The starting design is a 63-residue minibinder set against a ParB-like nuclease domain-containing protein from Bradyrhizobium.

Target sequence: MVTVEQIKEKLPKWPDMVIEEWLLYFANDIGWPPAEPFGTDRWGGILGNRPLSWWAEVEWKQEKVDCDRTLLTDVTQQRIAAVSDPIYANTASDVEKGQYRRPFQHILEKGAFANPALAMRDGNTLHFVDGHHRLAALTDLREKAPGVLFEKPGRQRPSAEQMVWIGTHAKGELPS

Starting binder: MIFFFKKKKMTRKEVIEFFDEKMEEAKKNKENYEYYKKQKKEILESIPEDFEDPVSVIFEVLE

Predicted structure:
């Protein structure tokens, strides 16, 4: 079983919460550490084709940031559409539906993400590396839901401002 | 968890027809009837009257 401490040996500057929320599941499901260079497993996609030595140079700060769709990188916008569009087309698997529906319901009730997502800042835009389902749900609720849905007891209209772990790479670079 | 929210592409005409059917089904439940009526009104307000193409909508189906 891979532990937070084992992951921190490679990423010593990372907050425990970022490791727990993003990498811990994958480390236990795939194996730790990722190969350098990446092999054929899912680590390459998860880590945006950047090695752990690159990620070790990323510093995280939890911030309240504007997550409006127009302030997302093109890649992030494409990725949240890839979550949303199969729901519209009714082609999403039950797993994919659940991954979207749980954050949808949570945001509808609490007005916010259950846990901060992860993004790297690129000028005036955000490049998300984790939390695409909750981001897609937020965008859908903000752009496409009638206001009356939020009038029921226990519900509230979410703002674009959400808590996010903002990553900054030492050289100002981004992953894929 | 029971998820009754729908995401669909619908024309303005399809929105009218769908919600009129739901309102008729709910006619003996004042609260449900009014909820569908409000959803219909707000969705249609977001669609110009002469716009014939489908738009992306989210709505709640009760029970």
């Amino acid at each position: 079983m891979v532990t937070v401490e084992q992951i921190k040996e490679k990423l010593p500057k990372w907050p425990d919460m970022v490791i727990e929320e993003w990498l811990l599941y994958f480390a236990n499901d795939i194996g730790w550490p990722p190969a350098e260079p990446f092999g054929t497993d899912r680590w390459g996609g998860i880590l945006g084709n950047r090695p752990l030595s690159w990620w070790a140079e990323v510093e995280w700060k939890q911030e309240k940031v504007d997550c409006d769709r127009t302030l997302l990188t093109d890649v992030t916008q494409q990725r949240i559409a890839a979550v949303s569009d199969p729901i519209y087309a009714n082609t999403a698997s039950d797993v994919e539906k659940g991954q979207y529906r749980r954050p949808f319901q949570h945001i509808l009730e609490k007005g916010a993400f259950a846990n901060p997502a992860l993004a790297m800042r690129d000028g005036n835009t955000l490049h998300f590396v984790d939390g695409h389902h909750r981001l897609a749900a937020l965008t859908d609720l903000r752009e496409k839901a009638p206001g009356v849905l939020f009038e029921k007891p226990g519900r509230q209209r979410p703002s674009a401002e959400q808590m996010v772990w903002i990553g900054t790479h030492a050289k100002g670079e981004l992953p894929s | 968890m029971i998820f009754f929210f729908k995401k669909k592409k619908m024309t303005r005409k399809e929105v009218i027809e769908f919600f009129d059917e739901k309102m008729e089904e709910a006619k003996k439940n004042k609260e449900n009837y009014e909820y569908y009526k409000k959803q219909k009104k707000e969705i249609l307000e977001s669609i110009p009257e002469d716009f014939e193409d489908p738009v992306s909508v989210i709505f709640e189906v009760l029970e």

The binder's first strand lies along target helices carrying Y88, Y100 and F104. Its second helix rests on the target stretch from P146 to K152, and its second strand reaches target K144 and R155. All structures here are computed, and every verdict on binding comes from a prediction about the interface rather than a measurement. Each round alters the current lead, the best design so far.

## Round 1: Position 3

Problem: Binder F3, on the first strand, rests against target R101 and F104. What does swapping F to V at position 3 do?

Solution: Predicted affinity falls. Valine makes no lasting contact with the target, probably because it is too short to reach. The starting design remains the current lead.

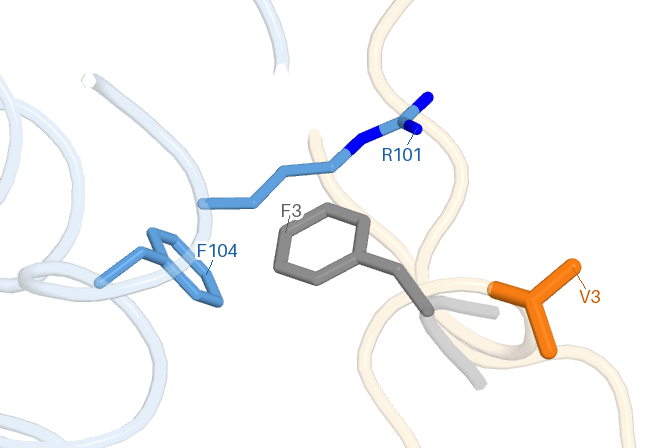
F to V at position 3, with the old side chain in gray, the new one in orange, and target R101 and F104 in blue. The close-ups each come from a single predicted structure, whose polar contacts are dashed; the text counts only contacts that most of the models share.

## Round 2: Position 5

Problem: Further along the strand, binder F5 sits among target F104, L108, L149 and R155. How does F to Q at position 5 fare?

Solution: The swap is predicted to impair binding severely and is dropped. Glutamine touches only F104, and the binder shifts on the target. A polar amide is likely a poor match for this mostly oily patch.

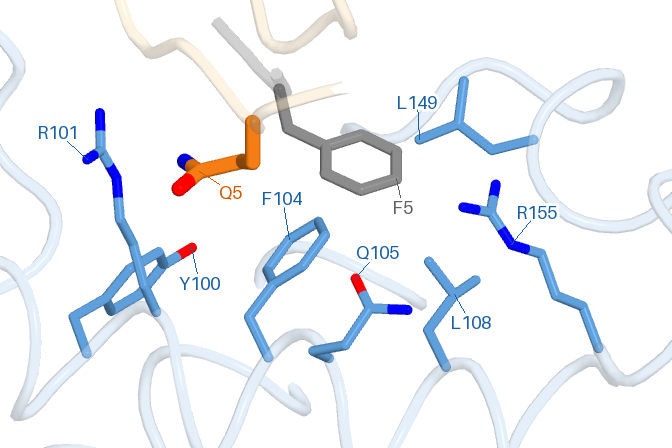
F to Q at position 5, near target F104, L108, L149 and R155.

## Round 3: Position 58

Problem: Binder I58, on the second strand, meets target F104, D140 and K144. What follows from I to W at position 58?

Solution: Predicted affinity falls steeply, so isoleucine stays. The binder can no longer be placed reliably, leaving no contacts to interpret. Tryptophan's double ring may be too large for the space.

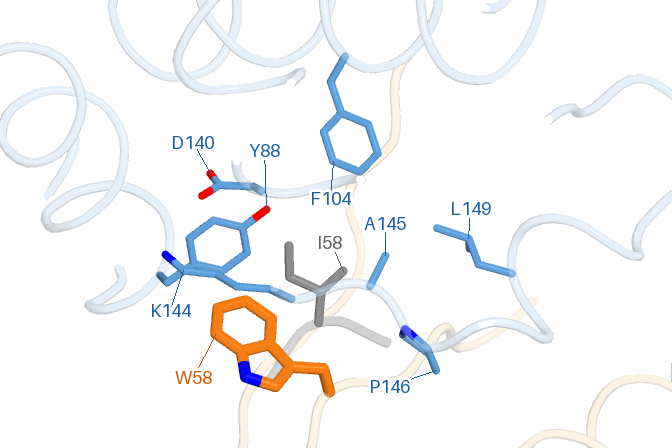
I to W at position 58, among target Y88, F104, D140 and K144.

## Round 4: Position 42

Problem: Binder E42, on the second helix, lies against target P146, G147 and V148, hydrogen bonding to the backbone of the last two, with the target's similarly charged E151 nearby. What happens with E to K at position 42?

Solution: A large fall in predicted affinity rules it out, and no dependable bound arrangement emerges. G147 and V148 begin a target helix, where exposed backbone NH groups plausibly make a positive charge unwelcome.

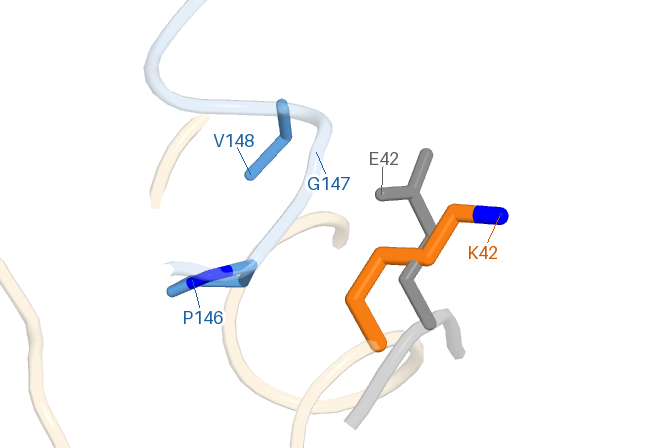
E to K at position 42, beside target P146, G147 and V148.

## Round 5: Position 4

Problem: Binder F4, on the first strand, has no consistent contact with the target. What comes of F to Y at position 4?

Solution: Predicted affinity rises, and this becomes the current lead. Tyrosine has no consistent contact either. Elsewhere, binder M1 gains target R101 and binder Y35 gains target L149, while binder K7 loses target Y88. These indirect changes do not clearly explain the gain.

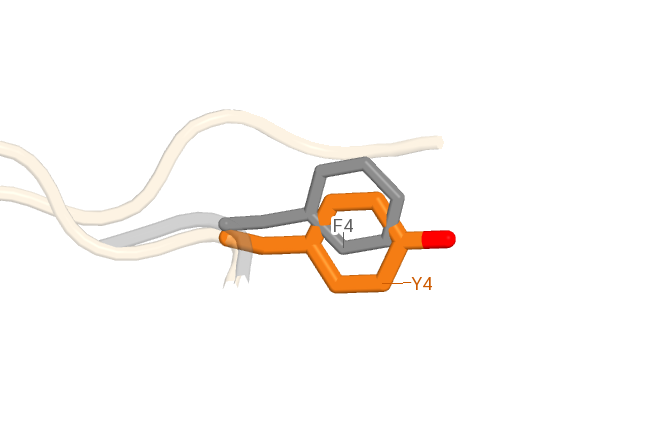
F to Y at position 4, with no target residue close enough to draw.

## Round 6: Position 39

Problem: Binder Q39, on the second helix, leans on target V148 and L149. How does the design respond to Q to L at position 39?

Solution: Leucine is predicted to impair binding greatly and is set aside. It touches target P146 and V148 but not L149, and binder M1 and F3 lose target R101. Its branched shape may seat the helix differently, even though its oily chemistry seems to match.

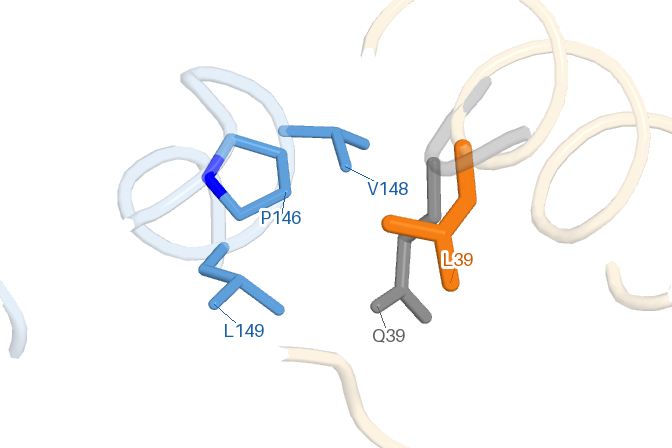
Q to L at position 39, facing target P146, V148 and L149.

## Round 7: Position 35

Problem: On the same helix, binder Y35 covers target V148, L149 and K152 and hydrogen bonds to R155. What is the effect of Y to I at position 35?

Solution: Predicted affinity falls sharply, and tyrosine is kept. Isoleucine only grazes V148 and K152. It lacks both the broad ring and the hydroxyl, which probably accounts for the loss.

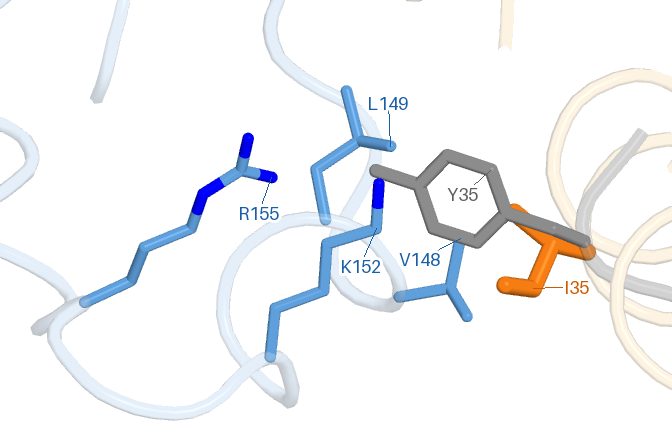
Y to I at position 35, with target V148, L149, K152 and R155.

## Round 8: Position 7

Problem: In the current lead, binder K7 on the first strand touches target Y100, hydrogen bonds to the backbone of V83 and S84, and forms a salt bridge with D140. Where does K to M at position 7 take the design?

Solution: The swap is predicted to improve binding and joins Y4 in the current lead. Methionine nestles among target I87, Y88, Y100 and F104, and binder K9 gains a backbone-to-backbone hydrogen bond with target Y88. This largely aromatic pocket seems to prefer a nonpolar chain, perhaps because burying a charge costs more than lysine's bonds repay.

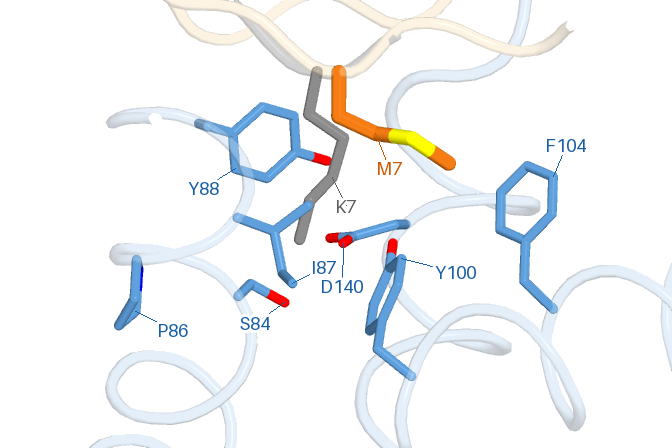
K to M at position 7, amid target I87, Y88, Y100, F104 and D140.

## Round 9: Position 35 again

Problem: Binder Y35 still contacts target V148, L149, K152 and R155. What about Y to K at position 35?

Solution: Predicted affinity falls, and the swap is discarded. Lysine merely brushes V148, and binder E60 loses its salt bridge to target K152. As with isoleucine, lost ring packing is a likely cause, and a positive charge near K152 and R155 may also be unfavorable.

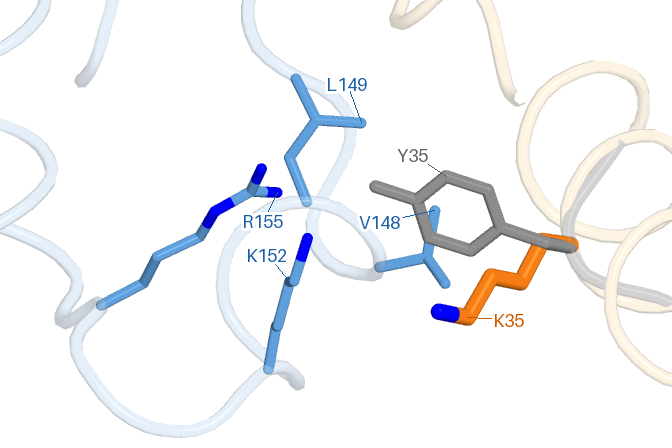
Y to K at position 35, near target V148, L149, K152 and R155.

## Round 10: Position 8

Problem: Binder K8, on the first strand, makes only glancing contact with target Y88. What does K to M at position 8 bring?

Solution: Predicted affinity is about level, so the current lead stands. Methionine also just skims Y88. Neighboring side chains on a strand point opposite ways, so this one probably faces away from the pocket holding binder M7.

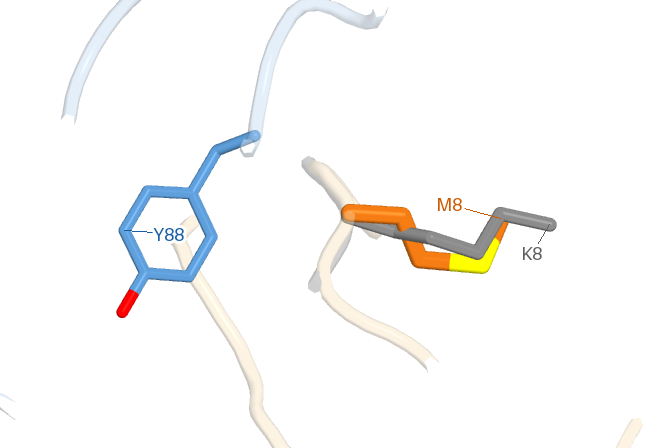
K to M at position 8, beside target Y88.

## Round 11: Position 58 again

Problem: Binder I58 now sits against target Y88, F104, D140 and K144. How does I to V at position 58 turn out?

Solution: Valine is predicted to impair binding and is not kept. It retains Y88, F104 and K144 but trades D140 for target A145. Taken with the tryptophan result, this suggests a space closely fitted to isoleucine.

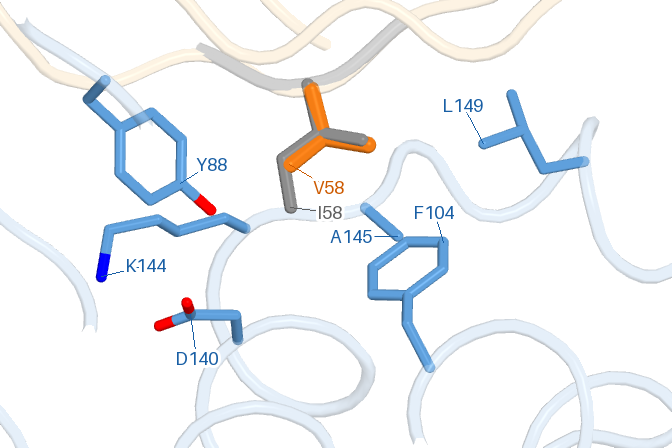
I to V at position 58, with target Y88, F104, D140, K144 and A145.

## Round 12: Position 9

Problem: Binder K9, on the first strand, rests on target Y88, and their backbones share a hydrogen bond. What results from K to W at position 9?

Solution: Predicted affinity hardly moves, and lysine stays. Tryptophan contacts target Y88 and A89, but the backbone bond disappears, while binder S56 gains a hydrogen bond to target K144. The gains and the loss may cancel.

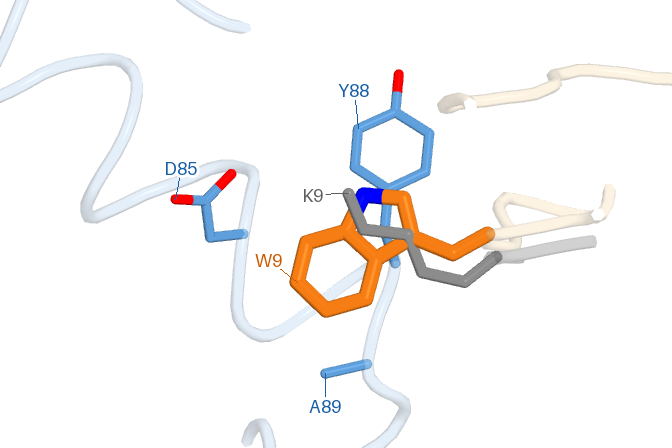
K to W at position 9, near target D85, Y88 and A89.

## Round 13: Position 42 again

Problem: With Y4 and M7 in the binder, its E42 touches target P146 and bonds to the backbone of G147 and V148. How does E to K at position 42 fare in this setting?

Solution: Predicted affinity falls, so glutamate remains. Lysine keeps only P146, and binder Y35 loses its hydrogen bond to target R155. A positive charge at the start of the target helix is again the likely trouble.

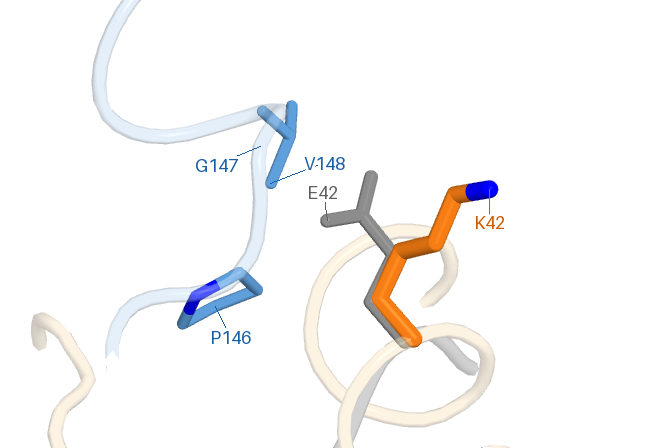
E to K at position 42, facing target P146, G147 and V148.

## Round 14: Position 9 again

Problem: Binder K9 retains its packing and backbone bond with target Y88. What does K to V at position 9 do?

Solution: The prediction for binding is essentially unchanged, and the current lead holds. Valine touches Y88 without the backbone bond, suggesting that neither this bond nor lysine's charge is decisive.

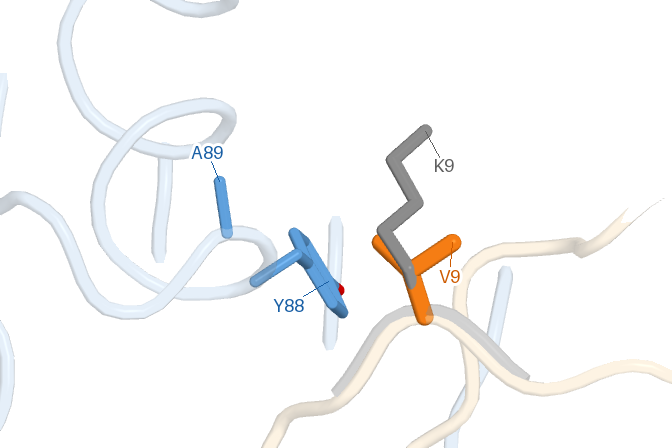
K to V at position 9, beside target Y88 and A89.

## Round 15: Position 60

Problem: Binder E60, on the second strand, forms salt bridges with target K152 and R155. What follows from E to D at position 60?

Solution: Predicted affinity falls a long way, and the swap is rejected. Aspartate holds R155 but loses K152. The charge is the same and the chain one carbon shorter, so reach appears to matter.

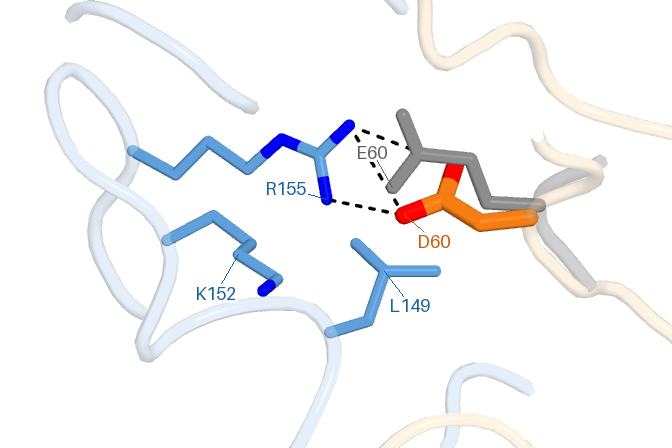
E to D at position 60, with target L149, K152 and R155.

## Round 16: Positions 38 and 42

Problem: On the second helix, binder K38 leans on target V148, while binder E42 meets target P146 and the backbone of G147 and V148. What happens with K to S at position 38 plus E to R at position 42?

Solution: The pair is predicted to impair binding heavily, and neither swap is kept. Serine scarcely reaches V148, and arginine only skims P146 through V148, without the backbone bonds. Arginine's charge fits the pattern seen with lysine, but the two swaps' effects cannot be separated.

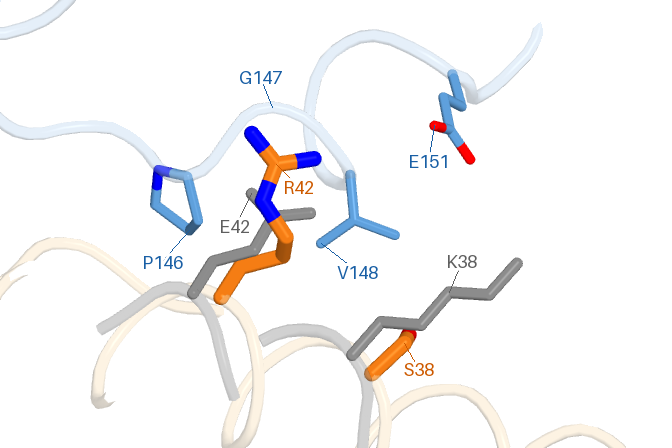
K to S at position 38 and E to R at position 42, near target P146, G147, V148 and E151.

## Round 17: Positions 5 and 9

Problem: Binder F5 contacts target F104, L108, L149 and R155, and binder K9 has its packing and backbone bond with target Y88. What comes of F to I at position 5 plus K to Y at position 9?

Solution: Predicted affinity rises, and both swaps enter the current lead. Tyrosine keeps the backbone bond, lies against target D85, Y88 and A89, and hydrogen bonds to D85. Isoleucine touches only F104, binder F3 loses its contacts, and binder Y35 loses its bond to target R155. Tyrosine's new contacts may outweigh these losses, while isoleucine, unlike glutamine, keeps position 5 nonpolar. Neither swap is tested alone, so neither can claim the gain.

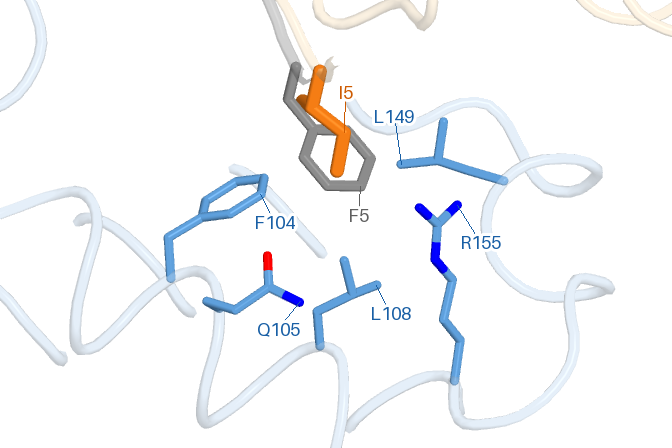
F to I at position 5, among target F104, L108, L149 and R155.

## Round 18: Position 42 revisited

Problem: Binder E42 now lies against target P146, G147 and V148, with its backbone bonds intact. What is the effect of E to M at position 42?

Solution: Predicted affinity stays about the same, and the current lead is retained. Methionine covers the same residues without hydrogen bonds. This suggests that lysine and arginine suffer more from their charge than from the missing bonds, although the surrounding design differs.

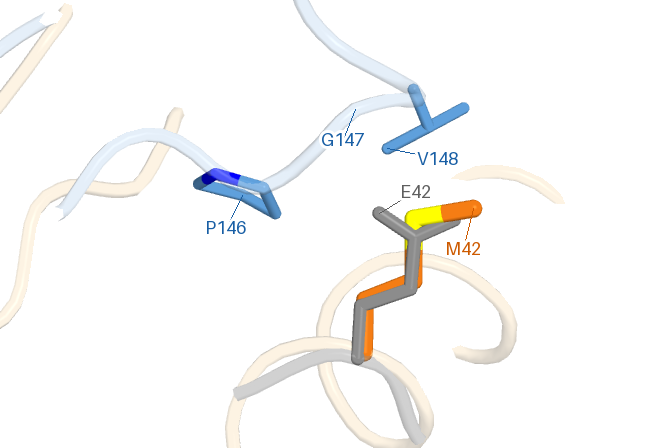
E to M at position 42, with target P146, G147 and V148.

## What this target wants

The best design comes from round 17 and carries F to Y at position 4, F to I at position 5, K to M at position 7 and K to Y at position 9. Its predicted affinity is far above the starting design's, and its interface is modelled with confidence.

Final binder: MIFYIKMKYMTRKEVIEFFDEKMEEAKKNKENYEYYKKQKKEILESIPEDFEDPVSVIFEVLE

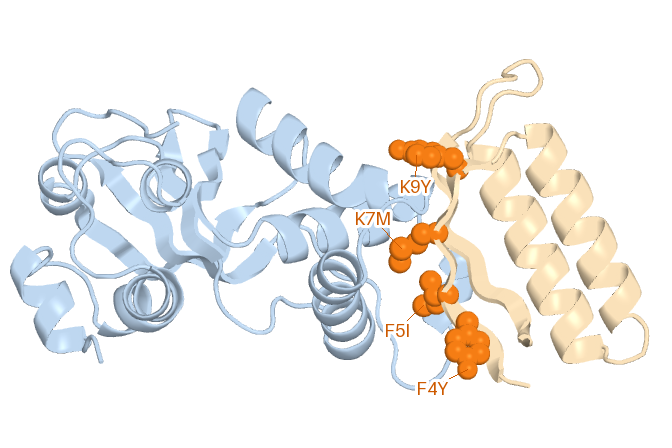
The whole final complex, with the target in pale blue, the binder in pale orange and the side chains that differ from the start as orange spheres.

On the binder's first strand, the predictions favor a nonpolar residue at position 5 against target F104, and methionine at 7 in the pocket of target I87, Y88, Y100 and F104. Tyrosine at 9, reaching target D85, is favored together with isoleucine at 5. Tyrosine at 4 is predicted to help without an evident contact, and position 8 tolerates lysine or methionine.

Across the rest of the binder, they favor tyrosine at 35 over target V148 and K152, glutamine over leucine at 39, and glutamate or neutral methionine at 42 beside target P146 through V148. Position 58 does best with isoleucine's size, and 60 with a glutamate long enough to bridge target K152 and R155. The swaps to avoid, by these predictions, are valine at 3, polar glutamine at 5, loss of the ring at 35, a positive charge at 42, a much larger or a smaller side chain at 58, and a shorter acid at 60.